The target is the molybdopterin-guanine dinucleotide biosynthesis adapter protein from Lachnospiraceae: MREDSVKDDRQLIFAISGYKNSGKTTMIENLIPILTGYGYKVATIKHDAHDFEPDVPGTDTYRHRKAGALGTAIFSGRRWRIERDAKEKISVKELIKAFPDADVILLEGFKNSGYPKYVCSCPEENADASKIAEVILDMINSK

The starting binder is an antibody Fv, numbered sequentially along each chain: VH: QVQLVQSGAEVKKPGASVKVSCKAFGYTFTKSLIHWVRQAPGQGLEWVGWIRIDNGGTNYAQKFQGRVTMTRDTSISTAYMELSRLRSDDTAVYYCARQPRRGNYLDIWGQGTMVTVSS VL: DIQMTQSPSSVSASVGDRVTIACRASESIRNFLNWYQQRPGKAPQLLIYAASTLQSGVPSRFSGSGSGTDFTLTINSLQPEDFATYYCQQTYSKPNTFGGGTKLEIK

Predicted complex (target, then binder):
């Protein structure tokens, strides 16, 4: 289980898996407010759909990319983001390192990863998000 | 029994600071968050922010950003809210309230601390 | 910020009446809504959380319903101790905003 960096705090990686339309995104949307409401910092990582998350058309960074920039970054006093081509192989472990201050990282997908998971079946039959949040909290507290 | 006991009323001049305390009894203080909520005379409830007791992490409403500081001393089970650069419209009763570890609600409230900012 | 609008701002009722109080969010908050009761001169007390779950010790004459943007608190068969101000609060996102309150007065 050893993390590859020296950390004092326990960080939980937990997957919400399942087939297309099984309710994964809805489950994550329900989980986030529960966990952040408890005072935990939450990040998400999705494996799938690398097409693009469109910038807002007409903004400066949208225009930079439309003009052919390899990538773009934008920041303010409140937030920042970076977008770059995925020309190098990138692993989920590298993406997890991008969120060192998260208490919980929720993975959408990752059916065959070694991380603890909940497998969604369909929206009507999935467990209640509050029950899954309790499992996550139990795992955090049992380290 | 579980309770939160707050410090007494304060009278302050504009521009001053006030620090309100909130002492917890009857539960594991470090397994909770403490929220601060204020109520101006004759008005409704206004959320100020919270502090997570186990690690000291805070979250403040934007309106108070830069003027409020929430801290805690786990050795005496006490949370604090300090509000600086006071204005007359900061006159209110300030409540502390507990959020339990596995809840998203405020189940125990302090008795309130009246802070009066007078010209 | 998510705005919470309560209606009515006040209501007069008699002991034994049924009263409903509405709370509307400016955007979906799913079921992340709490109800508090505040008696005159007292701190608020939790009545209902997660839109419809009664807090331990709260009489069954209180009930909550709704999801998304529209929520109601219902008090069946009002008792003298129910005359108070009622607040909703969303806990979906920061800041955890309260509604403006509904004052329930004896007729």
């Amino acid at each position: 289980m050893r993390e590859d960096s020296v950390k004092d705090d326990r960080q939980l990686i937990f997957a919400i898996s399942g087939y297309k339309n099984s309710g994964k995104t809805t489950m994550i949307e329900n989980l986030i407010p529960i966990l952040t409401g408890y005072g935990y910092k939450v990040a998400t990582i999705k494996h799938d759909a690398h097409d693009f998350e469109p910038d807002v058309p007409g903004t400066d960074t949208y225009r930079h990319r439309k003009a052919g920039a390899l990538g773009t970054a934008i920041f303010s006093g409140r937030r920042w983001r970076i977008e770059r081509d995925a020309k190098e192989k990138i692993s989920v472990k590298e993406l997890i390192k991008a969120f060192p201050d998260a208490d919980v990282i929720l993975l959408e997908g990752f059916k065959n990863s070694g991380y603890p998971k909940y497998v969604c079946s369909c929206p009507e039959e999935n467990a209640d998000a509050s029950k899954i949040a309790e499992v996550i909290l139990d795992m955090i507290n049992s380290k | 029994q579980v309770q939160l006991v707050q410090s007494g009323a304060e009278v302050k001049k504009p521009g001053a600071s006030v620090k309100v305390s909130c002492k917890a009894f009857g539960y594991t203080f470090t397994k909770s968050l403490i929220h601060w909520v204020r109520q101006a005379p004759g008005q409704g409830l206004e959320w100020v922010g919270w502090i997570r007791i186990d690690n000291g992490g805070t979250n403040y409403a934007q309106k108070f950003q830069g003027r409020v500081t929430m801290t805690r001393d786990t050795s005496i089970s006490t949370a604090y809210m300090e509000l600086s650069r006071l204005r007359s419209d900061d006159t209110a009763v300030y409540y502390c309230a507990r959020q339990p570890r596995r809840g998203n609600y405020l189940d125990i409230w302090g008795q309130g601390t009246m802070v009066t900012v007078s010209s | 910020d998510i705005q919470m609008t309560q209606s009515p701002s006040s209501v007069s009722a008699s002991v034994g009446d049924r009263v409903t109080i509405a709370c509307r969010a400016s955007e979906s908050i799913r079921n992340f809504l709490n109800w508090y009761q505040q008696r005159p001169g007292k701190a608020p007390q939790l009545l209902i959380y997660a839109a419809s779950t009664l807090q331990s010790g709260v009489p069954s004459r209180f009930s909550g319903s709704g999801s998304g943007t529209d929520f109601t608190l219902t008090i069946n068969s009002l008792q003298p101790e129910d005359f108070a101000t009622y607040y909703c609060q969303q806990t979906y996102s920061k800041p955890n905003t309260f509604g403006g309150g509904t004052k329930l007065e004896i007729k």

The site comprises a target helix bearing Glu29, Asn30, Pro33, Ile34, Gly37 and Tyr38, the following loop at Gly39 and Tyr40, and a second helix spanning Ser130 to Asn141. Initially, the light chain covers target Glu29 to Ile34, while the heavy chain meets the end of that helix, the loop and the second helix. All structures and outcomes here are computed, and none is measured in the laboratory. Each variant is made from and compared with the parent sequence, the best design up to that point.

## Heavy R102K + N104E

When heavy R102K + N104E is introduced, the predicted complex is weaker. In CDR-H3, Arg102 lies against target Leu137 and forms a salt bridge with Asp138, while heavy Asn104 grazes target Pro33, Gly37 and Tyr38. The variant cannot be placed reliably, so neither mutation can be singled out.

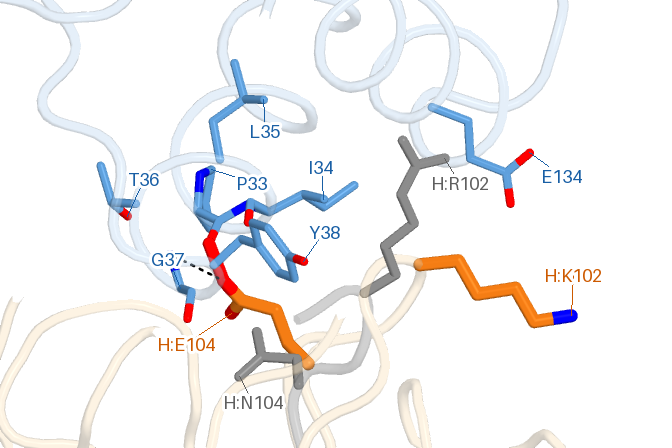
Heavy R102K + N104E near target Pro33, Gly37, Tyr38 and Glu134, with old side chains gray, new ones orange and target residues blue. Here and below, any dashes link polar atoms that lie close in one sampled model; the text follows the consensus of the predictions, so the two can differ.

## Heavy Q99F + light F32I

Should heavy Q99F + light F32I be made, recognition is expected to deteriorate. Heavy Gln99 (CDR-H3) hydrogen-bonds to the target Gly37 backbone, and light Phe32 (CDR-L1) rests on target Pro33 and Ile34. No dependable complex emerges; losing either the hydrogen-bonding group at 99 or the flat ring at 32 could be responsible.

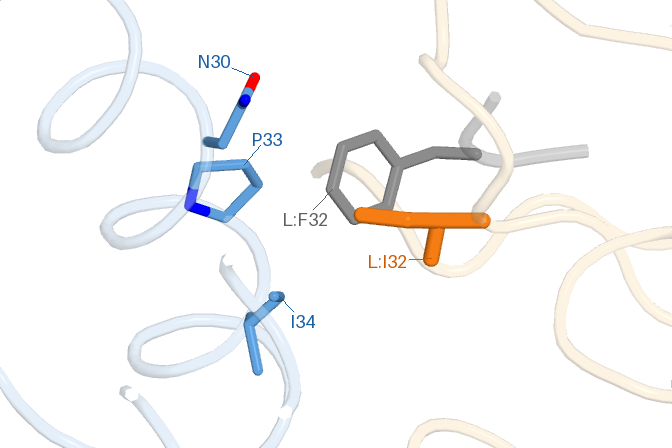
Light F32I beside target Asn30, Pro33 and Ile34.

## Heavy L33N + G103A

Predicted binding with heavy L33N + G103A worsens. Leu33 (CDR-H1) packs against target Tyr38, which heavy Gly103 (CDR-H3) just brushes. The new arrangement is uncertain, but asparagine may give the ring less nonpolar cover, or alanine may crowd it.

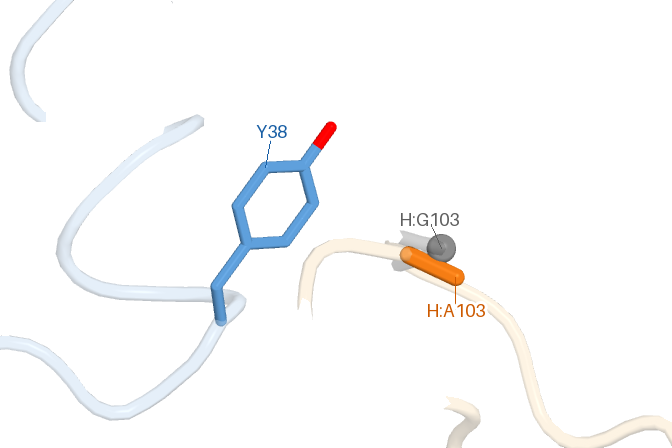
Heavy G103A near target Tyr38, overlaid on the parent pose.

## Heavy L33E + N104Q

Evaluated computationally, heavy L33E + N104Q hurts binding. A charge replaces the leucine against target Tyr38, and the amide near target Pro33 and Gly37 lengthens. Burying glutamate could be costly, although there is no trustworthy structure to confirm this.

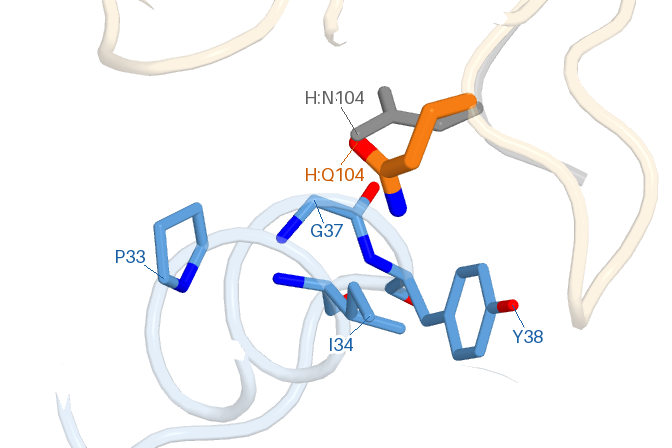
Heavy N104Q near target Pro33, Ile34, Gly37 and Tyr38, overlaid on the parent pose.

## Heavy G103W

The heavy G103W variant is predicted to bind less tightly than the parent sequence. The glycine's faint contact with target Tyr38 gives way to an unresolved interface. This CDR-H3 position may lack room for an indole, or may need glycine's backbone freedom.

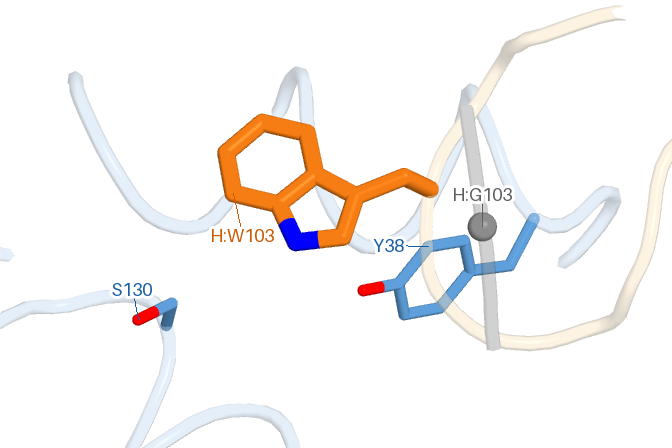
Heavy G103W near target Tyr38 and Ser130, overlaid on the parent pose.

## Heavy R52I

When heavy R52I is introduced, the modelled complex is weaker. Arg52 (CDR-H2) lies along target Gly39 and Tyr40, hydrogen-bonds to the Gly39 backbone and pairs with target Asp103. Isoleucine can make neither polar interaction, which plausibly explains the decline, though its own placement is unclear.

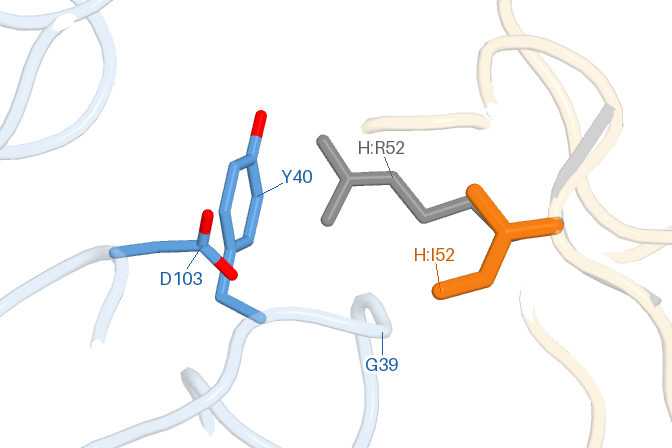
Heavy R52I near target Gly39, Tyr40 and Asp103, overlaid on the parent pose.

## Light Y92L

Should light Y92L be made, recognition is expected to continue essentially unaltered. In CDR-L3, leucine covers target Pro33 as tyrosine does, suggesting that a sizeable nonpolar surface suffices. Light Arg30 loses its packing and salt bridge with target Glu29 and settles against Asn30. The mutation is not carried forward.

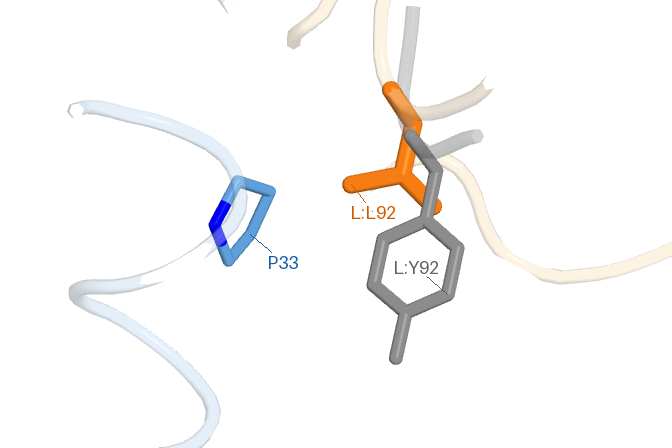
Light Y92L beside target Pro33.

## Heavy R101D + light Y92L

Computed binding with heavy R101D + light Y92L worsens. Heavy Arg101 (CDR-H3) only skims target Tyr38 and Asn141, and the variant has no reliable placement. Because Y92L alone is about neutral, R101D is the likelier cause, perhaps through repulsion from target Glu134 and Asp138.

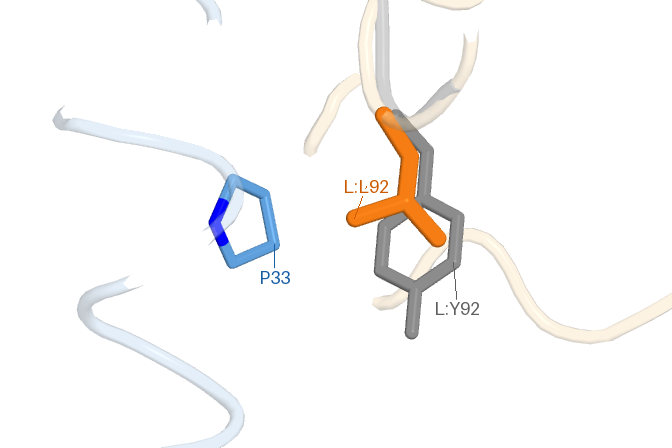
Light Y92L near target Pro33, overlaid on the parent pose.

## Heavy N104R

Evaluated computationally, heavy N104R hurts binding. The asparagine sits at the edge of contact with target Pro33, Gly37 and Tyr38, and the arginine variant yields no convincing complex. Together with the paired glutamate and glutamine mutations, this suggests that longer side chains fit poorly here, whatever their charge.

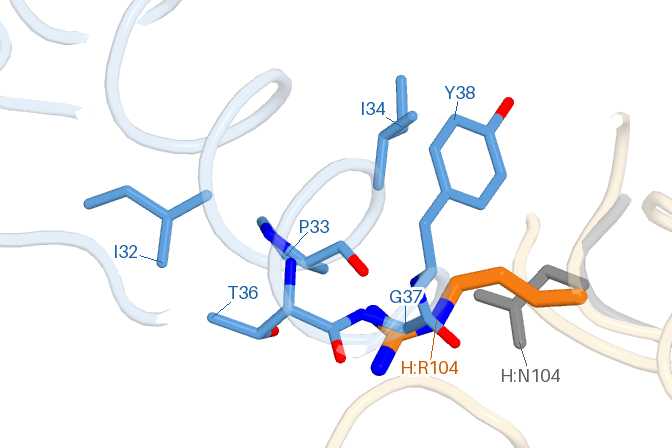
Heavy N104R near target Pro33, Thr36, Gly37 and Tyr38, overlaid on the parent pose.

## Heavy Q99H + light K94Y

The heavy Q99H + light K94Y variant is predicted to bind far more tightly than the parent sequence, and replaces it. Heavy His99 exchanges glutamine's hydrogen bond to the target Gly37 backbone for packing against Gly37 and Tyr38. Light Lys94 (CDR-L3) has no lasting contact, whereas Tyr94 both lies against target Gly37 and hydrogen-bonds to its backbone. Glycine leaves its backbone exposed, which may suit these flat rings, but neither mutation is tested alone.

The binder also shifts. The heavy Ser32 backbone gains a hydrogen bond to target Tyr38, and heavy Arg101 settles onto target Tyr38 and Leu137. Heavy Arg102 leaves target Leu137 and Asp138.

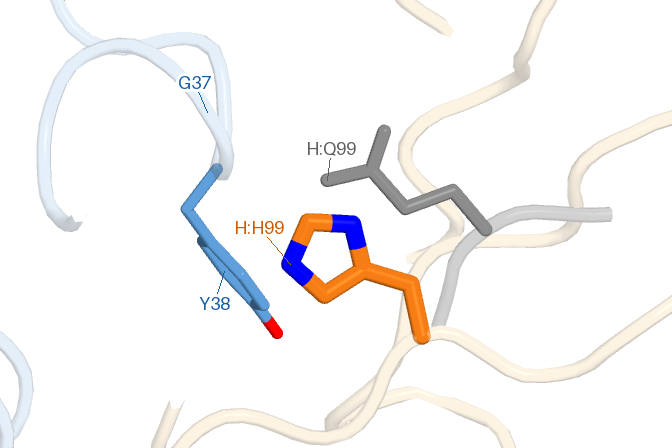
Heavy Q99H beside target Gly37 and Tyr38.

## Heavy K31S

When heavy K31S is introduced, the predicted complex is weaker. Lys31 (CDR-H1) makes only glancing contact with target Tyr38, and serine makes no consistent contact. So small a difference does not explain the outcome.

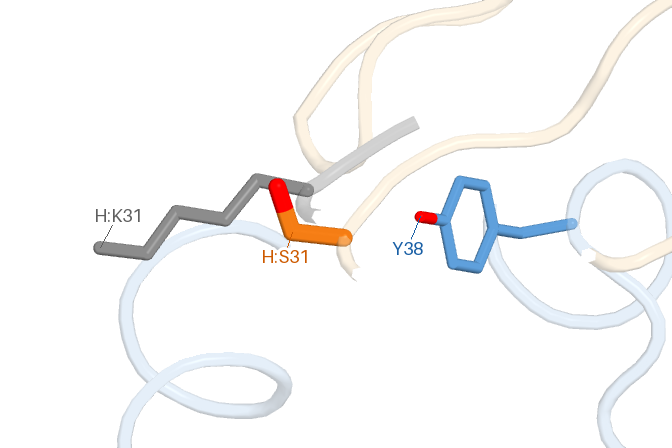
Heavy K31S near target Tyr38.

## Light R30K + Y92A

Should light R30K + Y92A be made, recognition is expected to deteriorate sharply. Arg30 (CDR-L1) packs and forms a salt bridge with target Glu29 and hydrogen-bonds to target Asn30, while light Tyr92 covers target Pro33. The new interface is undefined. Lysine keeps the charge without arginine's branched hydrogen-bonding group, and alanine offers much less surface than the tolerated leucine, so either may contribute.

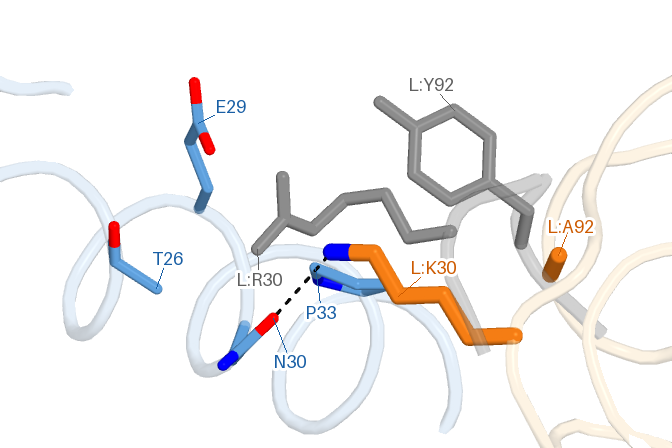
Light R30K + Y92A near target Thr26, Glu29, Asn30 and Pro33.

## Heavy L33H + R102H

Modelled binding with heavy L33H + R102H worsens. His33 keeps leucine's packing against target Tyr38 and adds a hydrogen bond to its backbone. Heavy Arg102, by now resting on target Ser130 and paired with Glu134, becomes a histidine that merely packs against Glu134. Heavy Arg52 regains packing with target Gly39, but heavy His99 loses it with Gly37. The added hydrogen bond apparently does not offset the other changes.

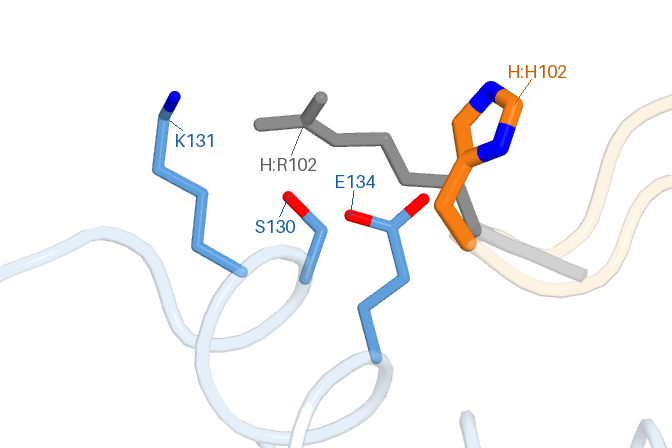
Heavy R102H near target Ser130, Lys131 and Glu134.

## Heavy R52I + light F32R

Evaluated computationally, heavy R52I + light F32R hurts binding severely. Heavy Arg52 lies against target Tyr40, and light Phe32 spans target Asn30, Pro33 and Ile34; the variant cannot be positioned with confidence. R52I is unfavorable alone in the starting sequence, and a charge over the largely nonpolar patch may add to the cost.

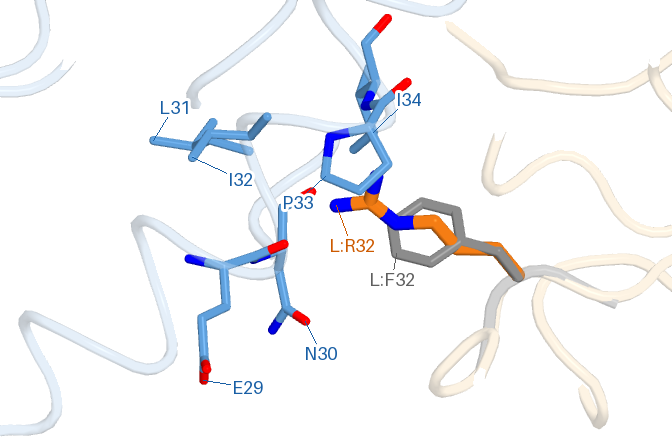
Light F32R near target Glu29, Asn30, Pro33 and Ile34, overlaid on the parent pose.

## Heavy D54N + R102S

The heavy D54N + R102S variant is predicted to bind more tightly than the parent sequence, and both mutations are kept. In CDR-H2, Asp54 scarcely reaches target Asn141, whereas Asn54, able to donate as well as accept, hydrogen-bonds to it. Heavy Ser102 gives up arginine's packing on target Ser130 and salt bridge to Glu134, only brushing both. Heavy Arg52 gains packing against target Tyr38 and a hydrogen bond to its backbone. The salt bridge thus seems dispensable here, although the gain cannot be assigned to one mutation.

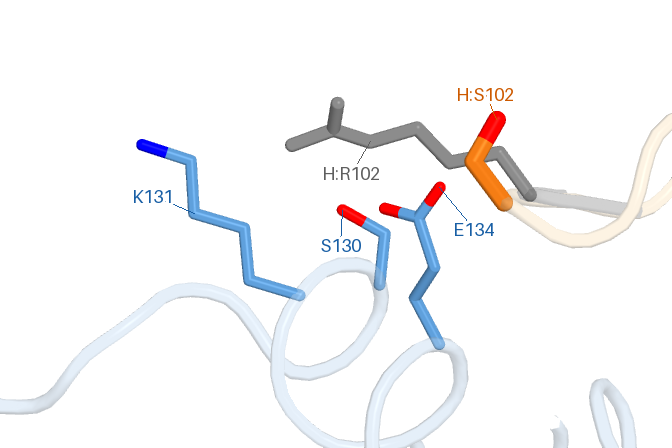
Heavy R102S near target Ser130, Lys131 and Glu134.

## Light N96W

When light N96W is introduced, the predicted complex is tighter, and the mutation is retained. Asn96 (CDR-L3) has no persistent target contact, while tryptophan reaches target Gly37. The large indole probably fills space that asparagine leaves open.

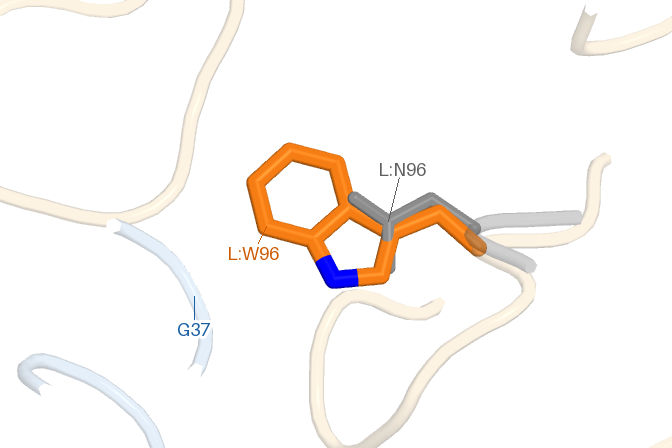
Light N96W beside target Gly37.

## The resulting design

The best design carries heavy D54N + Q99H + R102S and light K94Y + N96W. Its interface is confidently modelled, and its predicted binding is far better than that of the start.

Its sequence is: VH: QVQLVQSGAEVKKPGASVKVSCKAFGYTFTKSLIHWVRQAPGQGLEWVGWIRINNGGTNYAQKFQGRVTMTRDTSISTAYMELSRLRSDDTAVYYCARHPRSGNYLDIWGQGTMVTVSS VL: DIQMTQSPSSVSASVGDRVTIACRASESIRNFLNWYQQRPGKAPQLLIYAASTLQSGVPSRFSGSGSGTDFTLTINSLQPEDFATYYCQQTYSYPWTFGGGTKLEIK

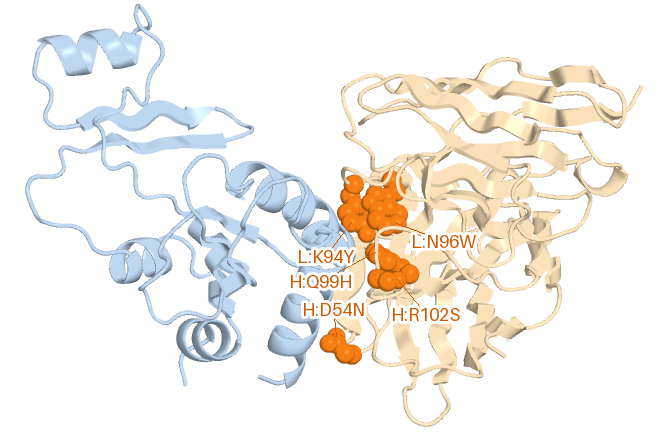
The whole final complex, with the target pale blue, the binder pale orange and side chains that differ from the start as orange spheres.

The predictions favor enclosing target Gly37 with rings, supplied by heavy His99, light Tyr94 and light Trp96. Target Tyr38 is covered by nonpolar heavy Leu33 along with heavy Arg52, His99 and Arg101, and hydrogen-bonds to the backbones of heavy Lys31 and Ser32.

On one flank, they favor an aromatic at light 32 and a sizeable hydrophobic side chain at light 92 over target Pro33, with light Arg30 engaging target Glu29 and Asn30. On the other, heavy Arg101 pairs with target Asp138 and an amide at heavy 54 meets target Asn141, while heavy 102 can be small.

The predictions disfavor enlarging heavy Gly103 or Asn104, the latter ultimately hydrogen-bonded to the target Pro33 backbone, as well as isoleucine at heavy 52 and serine at heavy 31. On the less direct evidence of paired mutations, they also argue against polar residues at heavy 33, an acid at heavy 101, losing the ring at light 32, and trimming light 30 and 92 together.